Q: The target is Chromobox protein like protein 1 from Cyphomyrmex costatus, possibly a single domain of it.

Target sequence: MKDDNTIQGFKRELEADKILGSADDNGNLMYLMQWKGTDIVDMVPASEANVKCPQIVIRFYEKRITWKRVKIRP

Starting minibinder: PDPEGVRLLREAEELIERGGPEFPEEARRLAERLERFKERKGIEPVVKGPVSPENKVFAYYIVLRRFLAAQ

A model of the two together, with the target as the first chain:
């Protein structure tokens, strides 16, 4: 049975700790967020996290982004 | 350091810090400018995971920051 009245995501009013992963939910980018002071993890909209805790988002991508050089055509 | 790159980096930092209701549109536009810069410099970001217009600004900001630091 699903409890739709459960406090989730930013409604917990906890400080975001780190993003553990990302997923696409029907065109909506979601982050798997871990919250400070607990091991609780839930999914939050990227659009909300990008604005509310951008430094957490940056730290997540710092671990997932690489780059390579490519040829520059004359 | 590359002056266009430094300017773009500062614009990205300011947008990310400011946030607000205009963030999605401004982030998409800035990501397009960052895309053109990286193409001129021969940089191809590689992102593990799903990509949207909004998260491109974070990816390109990180790559730009690292590129400038390596100069």
């Amino acid at each position: 049975m699903k409890d739709d009245n459960t406090i989730q995501g930013f409604k917990r009013e906890l400080e975001a700790d780190k993003i553990l992963g990302s997923a696409d939910d029907n065109g909506n980018l979601m982050y798997l967020m871990q919250w400070k002071g607990t091991d609780i993890v839930d999914m939050v909209p990227a659009s909300e996290a990008n604005v509310k805790c951008p430094q957490i988002v940056i730290r997540f991508y710092e671990k997932r982004i690489t780059w390579k050089r490519v040829k520059i055509r004359p | 350091p590359d002056p266009e790159g430094v300017r773009l980096l500062r614009e990205a930092e300011e947008l990310i810090e400011r946030g607000g209701p205009e963030f999605p549109e401004e982030a998409r536009r800035l990501a397009e400018r960052l895309e053109r810069f990286k193409e001129r410099k021969g940089i191809e970001p590689v992102v593990k995971g799903p990509v949207s217009p909004e998260n491109k600004v974070f990816a390109y900001y990180i790559v730009l920051r690292r590129f400038l630091a390596a100069q």

All structures and effects on binding described here are computed predictions, not laboratory measurements.

What happens when the binder takes Asn55→Tyr and Phe67→Leu, both in helix 3?

A: The predicted effect is strongly negative. Binder Asn55 lies against target Leu29 and hydrogen-bonds to target Tyr61, whereas tyrosine only leans on Tyr61. Binder Leu67 gains contact with target Trp67, but a backbone hydrogen bond to target Arg64 is lost. A bulky ring may fit poorly at 55, though neither substitution is tested alone.

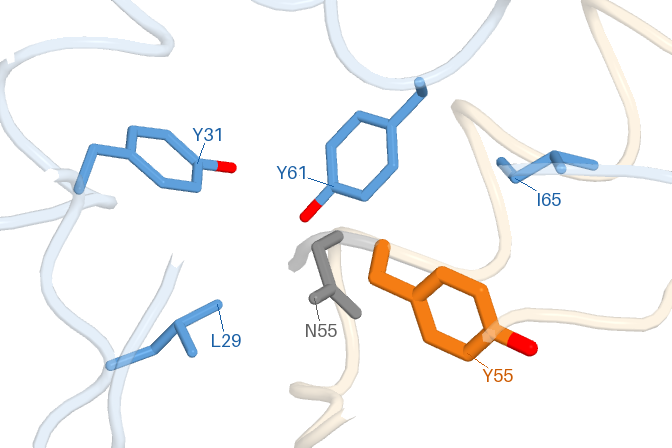
Asn55→Tyr, with the old side chain in gray, the new one in orange, and target Leu29, Tyr31, Tyr61 and Ile65 in blue. Throughout, dashed lines are the polar contacts of just the one model drawn; the text counts only contacts that most of the models share.

Q: How about reversing two charges, with Arg40→Glu in helix 2 and Lys48→Glu in a loop?

A: The predicted effect is neutral, so the starting design remains the current lead. Binder residue 40 only grazes target Ile72 either way. Glu48, like the lysine, rests against target Arg64 and bonds to it through the backbone, which may explain why its charge matters little.

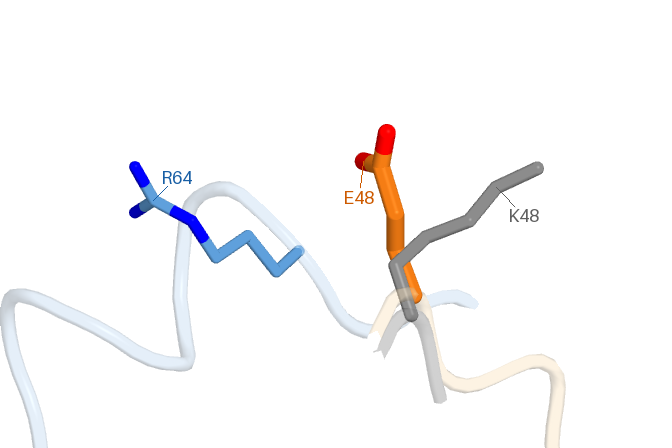
Lys48→Glu beside target Arg64.

Q: What does Phe67→Gln do by itself?

A: It is predicted to destabilize the complex. The phenylalanine just brushes target Arg69, and glutamine makes no lasting contact. So small a difference hardly explains the result; perhaps the hydrophobic ring helps organize its surroundings.

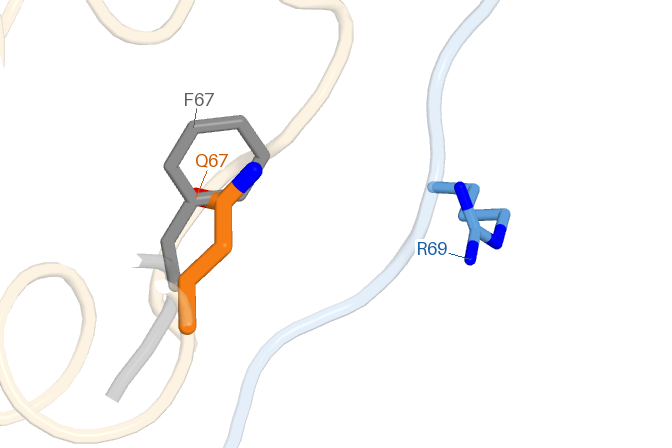
Phe67→Gln near target Arg69.

Q: And Phe58→Asp, also in helix 3?

A: This mutant is predicted to destabilize the complex severely. Binder Phe58 nestles among target Asn50, Pro54, Val57 and Ile58, and with aspartate the binder cannot be placed reliably. A short, charged side chain is probably a poor match for that largely hydrophobic surface.

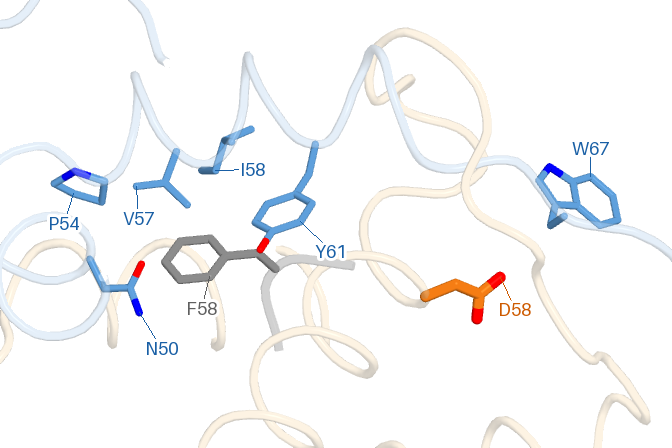
Phe58→Asp laid onto the earlier design's pose, with target Asn50, Pro54, Val57 and Ile58.

Q: What about a larger ring there, Phe58→Trp, together with Arg66→Asn further along the helix?

A: The predicted effect is negative. Tryptophan keeps the old ring's partners, reaches target Tyr61 and hydrogen-bonds to target Asn50. However, binder Ile16, Phe23 and Ile62 lose contacts with the same target region, possibly displaced by the extra bulk. The shorter Asn66 also lacks arginine's hydrogen bonds to the backbone of target Glu62 and Ile65. Either substitution could be responsible.

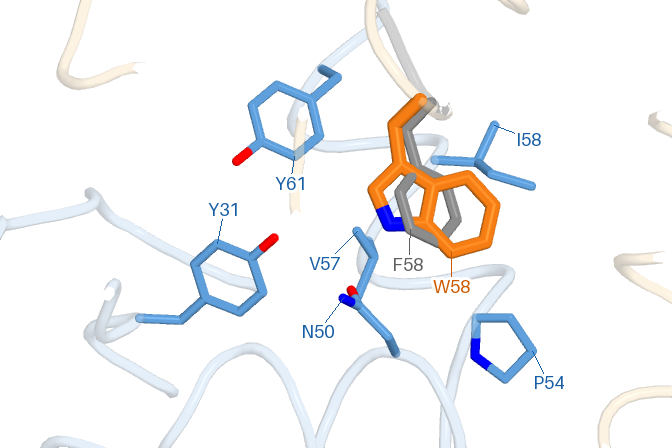
Phe58→Trp among target Asn50, Pro54, Val57, Ile58 and Tyr61.

Q: How does the binder fare with Pro50→Ser in a loop and Ile62→Asn in helix 3?

A: A large destabilization is predicted. Binder Pro50 sits against target Ser22, Ala23, Asp24 and Leu29, while binder Ile62 meets target Ile58, Tyr61 and Glu62. The mutant's position is too uncertain to assign new contacts. Putting a polar amide into hydrophobic packing is a plausible cost, as is loosening the loop by removing proline.

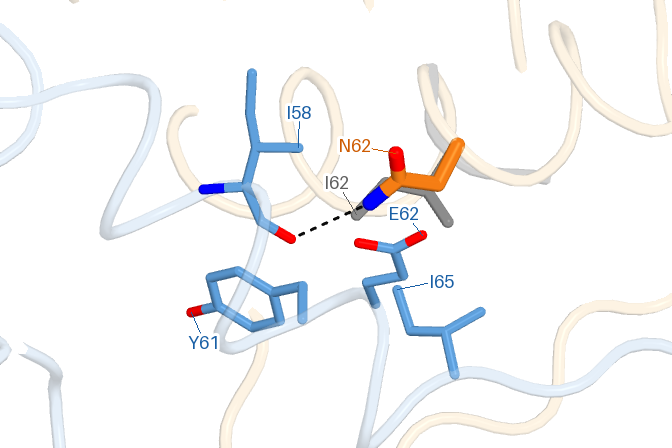
Ile62→Asn with target Ile58, Tyr61, Glu62 and Ile65.

Q: What comes of the loop substitution Ser52→Lys paired with Phe67→His?

A: Together they are predicted to destabilize the complex. Serine touches only target Leu29, while lysine adds a salt bridge to target Asp24 and a hydrogen bond to the backbone of target Gly27. Histidine finds no steady partner, and some packing on target Pro54 and Val70 disappears. Given the glutamine result, losing binder Phe67 may outweigh whatever lysine offers.

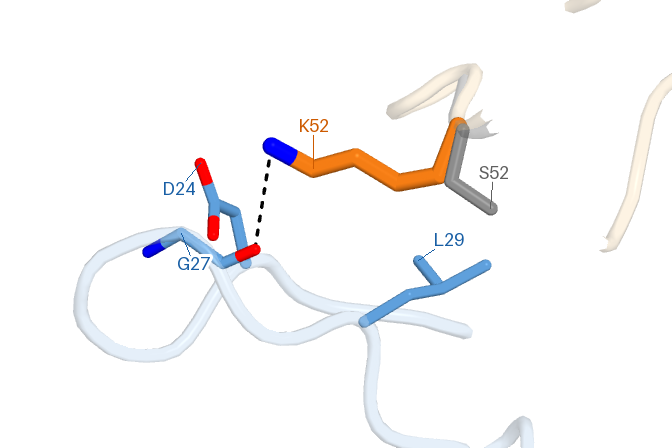
Ser52→Lys beside target Asp24, Gly27 and Leu29.

Q: What about Arg28→Lys and Glu35→Ala, both in helix 2?

A: The predicted effect is positive, and this mutant becomes the current lead. Neither position has a steady contact with the target, before or after. Binder Val46 gains packing against target Thr66, but that also happens in unfavorable mutants, so the contacts do not explain the gain.

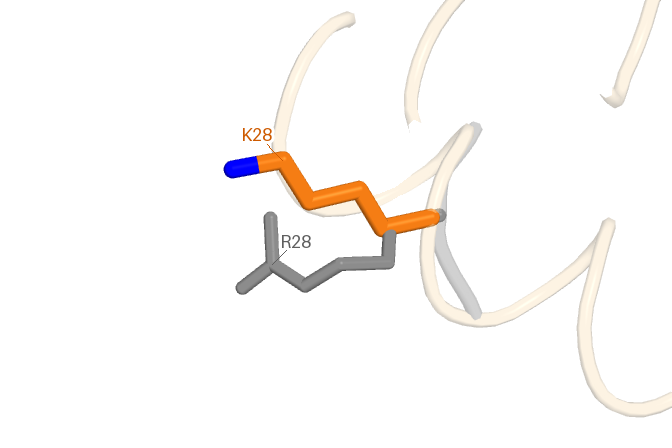
Arg28→Lys, with no target residue close enough to draw.

Q: On that background, what do Val46→Leu in the binder's strand and Lys48→Asp do?

A: Predicted stability is essentially unchanged, and they are not kept. Leucine shifts its side-chain contact from target Thr66 to Lys68, and aspartate settles against target Arg64. Both preserve their backbone hydrogen bonds, to Thr66 and Arg64 respectively. This stretch seems to depend more on strand pairing than on particular side chains.

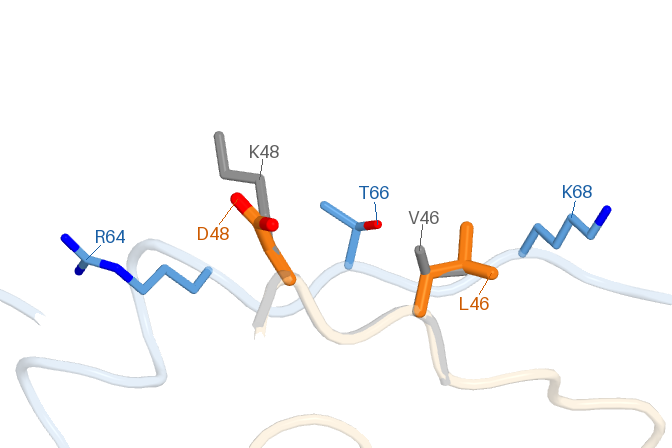
Val46→Leu and Lys48→Asp along target Arg64, Thr66 and Lys68.

Q: And Phe67→Glu?

A: Here the predicted effect is negative. In the current lead, binder Phe67 rests on target Trp67, a contact that glutamate gives up. Like the glutamine and histidine mutants, this suggests that polar side chains substitute poorly for the hydrophobic ring.

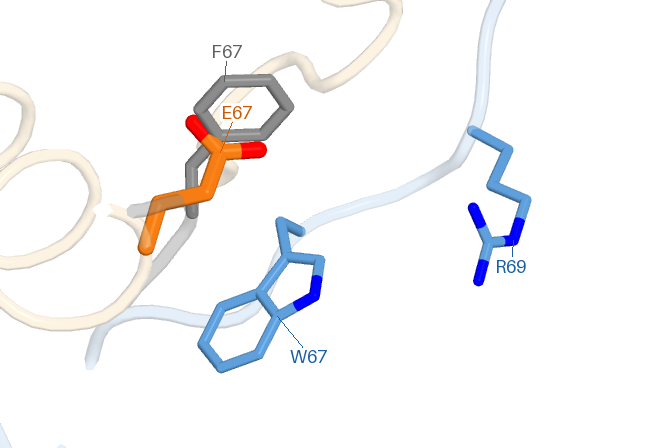
Phe67→Glu near target Trp67 and Arg69.

Q: What happens with Gly19→Asn, in the loop after helix 1?

A: It is predicted to destabilize the complex. Glycine scarcely reaches target Val51, whereas asparagine hydrogen-bonds to its backbone. Meanwhile, target Asn50 loses its packing with binder Phe23 and its hydrogen bond with binder Glu54. Glycine allows backbone shapes that most residues resist, so replacing it may disturb the neighboring fit.

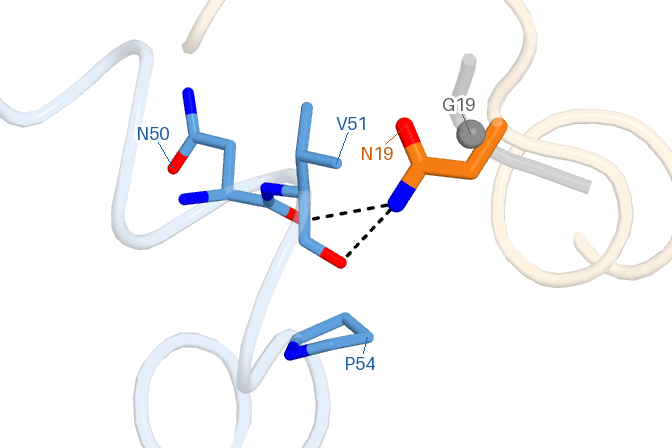
Gly19→Asn with target Asn50, Val51 and Pro54.

Q: How about Lys38→Leu in helix 2 with Ala59→Ile in helix 3?

A: The pair is predicted to stabilize the complex greatly, and both join the current lead. Alanine touches target Ile65, while the larger isoleucine also reaches target Tyr61, plausibly filling hydrophobic space. Binder residue 38 has no lasting target contact in either form, though leucine could help the binder's own fold. The gain comes despite binder Asn55 changing hydrogen-bond partners and binder Lys48 losing its backbone bond, and it cannot be assigned to either substitution alone.

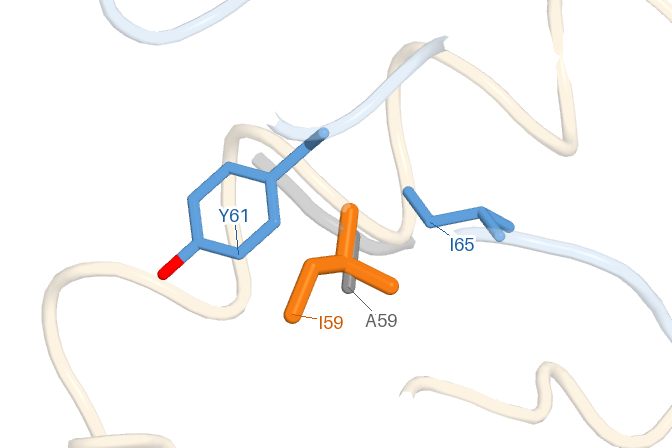
Ala59→Ile against target Tyr61 and Ile65.

Q: What does Arg66→Ile do?

A: Its predicted effect is neutral, so arginine stays. Hydrogen bonds to the backbone of target Glu62 and Ile65 give way to packing against target Trp67. The hydrophobic contact may repay the lost bonds, something the earlier asparagine had little means of doing.

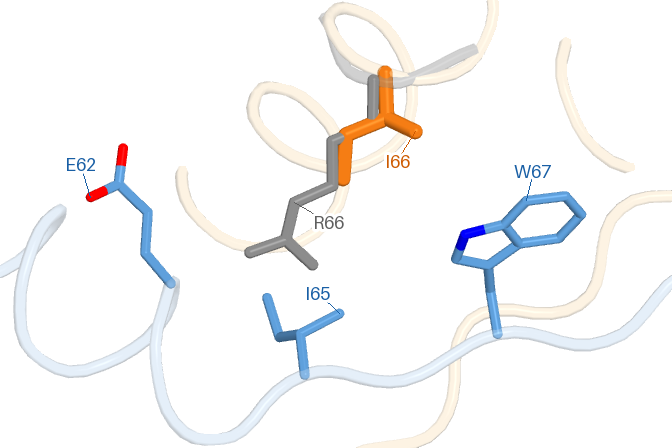
Arg66→Ile with target Glu62, Ile65 and Trp67.

Q: And Lys41→Glu in helix 2, combined with Phe58→Leu?

A: This combination has a strongly negative predicted effect. Binder residue 41 stays at the fringe, near target Ile72. Leucine retains target Asn50, Val57 and Ile58 but loses the ring's contacts with target Pro54 and Tyr61. Hydrophobicity without a ring's breadth may be insufficient here, although the charge reversal could contribute.

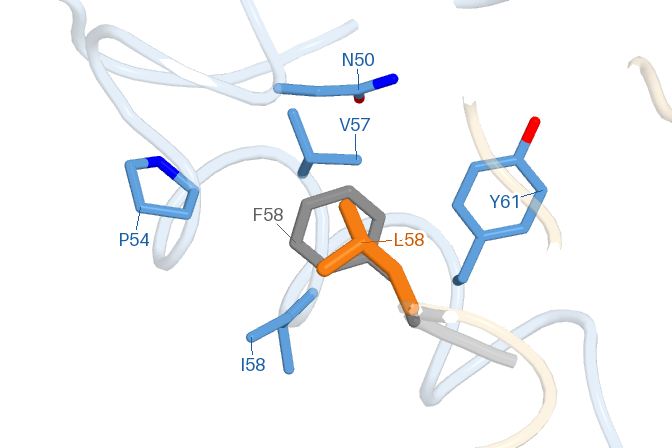
Phe58→Leu among target Asn50, Pro54, Val57, Ile58 and Tyr61.

Q: What about Asn55→Asp?

A: No real change in stability is predicted, and the current lead stands. Aspartate keeps the contact with target Leu29 and the hydrogen bond to target Tyr61, adding bonds to target Tyr31 and Asn50. The cost of stripping water from a charged group may cancel their benefit.

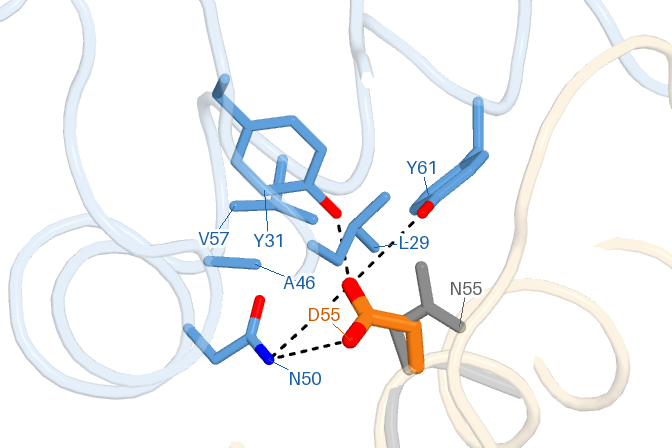
Asn55→Asp with target Leu29, Tyr31, Asn50 and Tyr61.

Q: How does Ser52→Phe fare?

A: It is predicted to stabilize the complex and is carried into the current lead. Where serine meets only target Leu29, the ring spreads over target Asp24 and Gly27 as well. Binder Pro50 loses contacts, but binder Lys48 regains its backbone bond to target Arg64. Broader coverage of this patch is a likely reason for the gain.

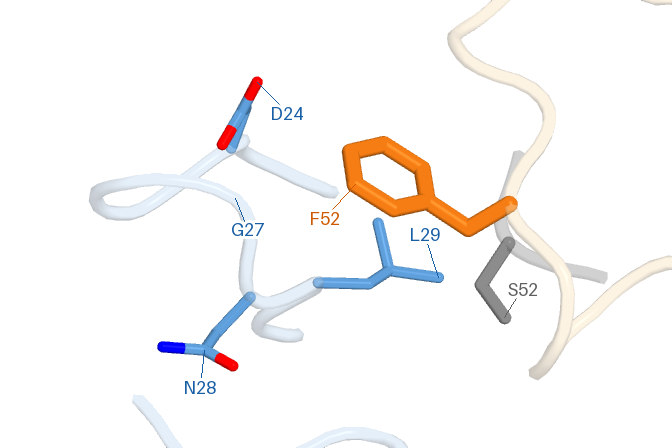
Ser52→Phe beside target Asp24, Gly27, Asn28 and Leu29.

Q: What follows from Glu44→Met in the strand, along with Phe58→Tyr?

A: The predicted effect is neutral, and neither is adopted. Methionine gives up a salt bridge to target Lys68 but keeps the backbone bond and packing. Tyrosine preserves the phenylalanine's contacts and adds a hydrogen bond to the backbone of target Asn50. Both appear tolerable, unless opposing effects are cancelling.

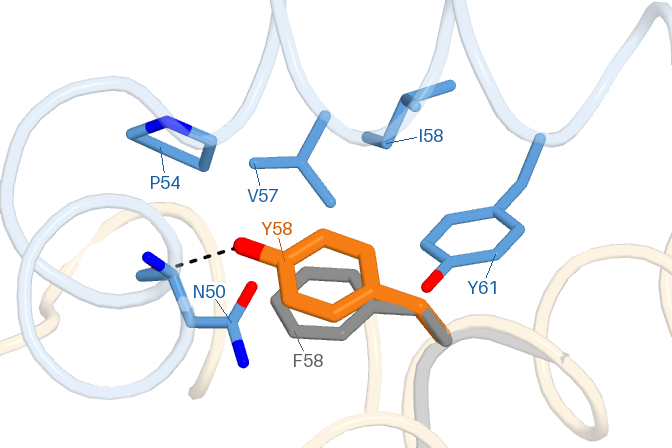
Phe58→Tyr among target Asn50, Pro54, Val57, Ile58 and Tyr61.

Q: And Ile16→Phe in helix 1, with Ile62→Val?

A: The complex is predicted to be about as stable as before, so the current lead is unchanged. Binder Phe16 covers target Pro54 and Ile58 just as isoleucine does. Valine loses target Ile58 but holds target Tyr61, Glu62 and Ile65. Keeping both positions hydrophobic may be enough.

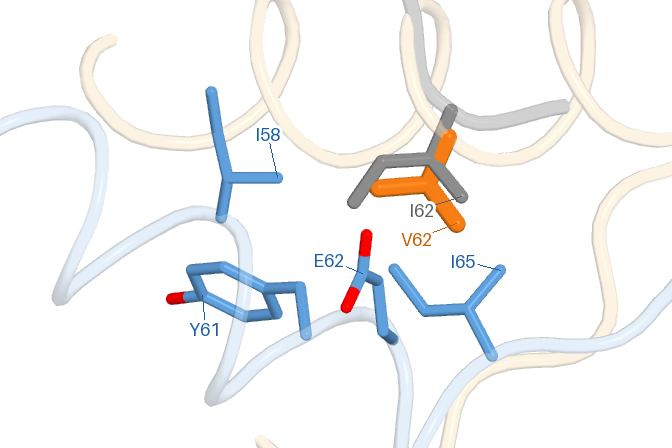
Ile62→Val with target Ile58, Tyr61, Glu62 and Ile65.

Q: Which design is best overall?

A: It is the one carrying Arg28→Lys, Glu35→Ala, Lys38→Leu, Ser52→Phe and Ala59→Ile, which together are predicted to stabilize the complex greatly relative to the start.

Final sequence: PDPEGVRLLREAEELIERGGPEFPEEAKRLAERLARFLERKGIEPVVKGPVFPENKVFIYYIVLRRFLAAQ

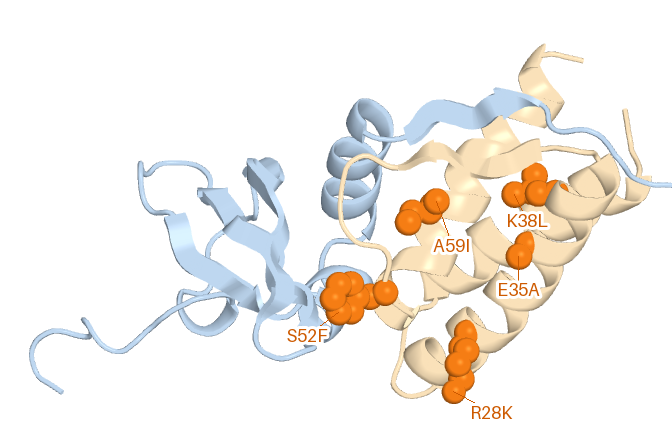
The whole final complex, with the target in pale blue, the binder in pale orange and the side chains that differ from the start as orange spheres.

Q: So what does this target want from a binder?

A: The predictions favor a hydrophobic face on helix 3, laid against target Pro54, Val57, Ile58, Tyr61 and Ile65. On the binder, that means phenylalanine or perhaps tyrosine at 58 and a branched hydrophobic residue at 62, supported by a hydrophobic residue at 16. Isoleucine at 59 is favored in company with leucine at 38. Around this core, the preferred binder residues are phenylalanine at 52 and 67, a small hydrogen-bonding side chain at 55, glycine at 19, and arginine or isoleucine at 66.

The models also pair the backbone of binder residues 42 to 48 with target Arg64 to Val70, where binder side chains 44, 46 and 48 seem to have some freedom.

They disfavor aspartate at binder position 58 and polar residues at 67. Paired substitutions also cast doubt on leucine or tryptophan at 58, tyrosine at 55 and asparagine at 62. An extra hydrogen bond or salt bridge does not ensure better predicted binding, especially when existing packing is lost.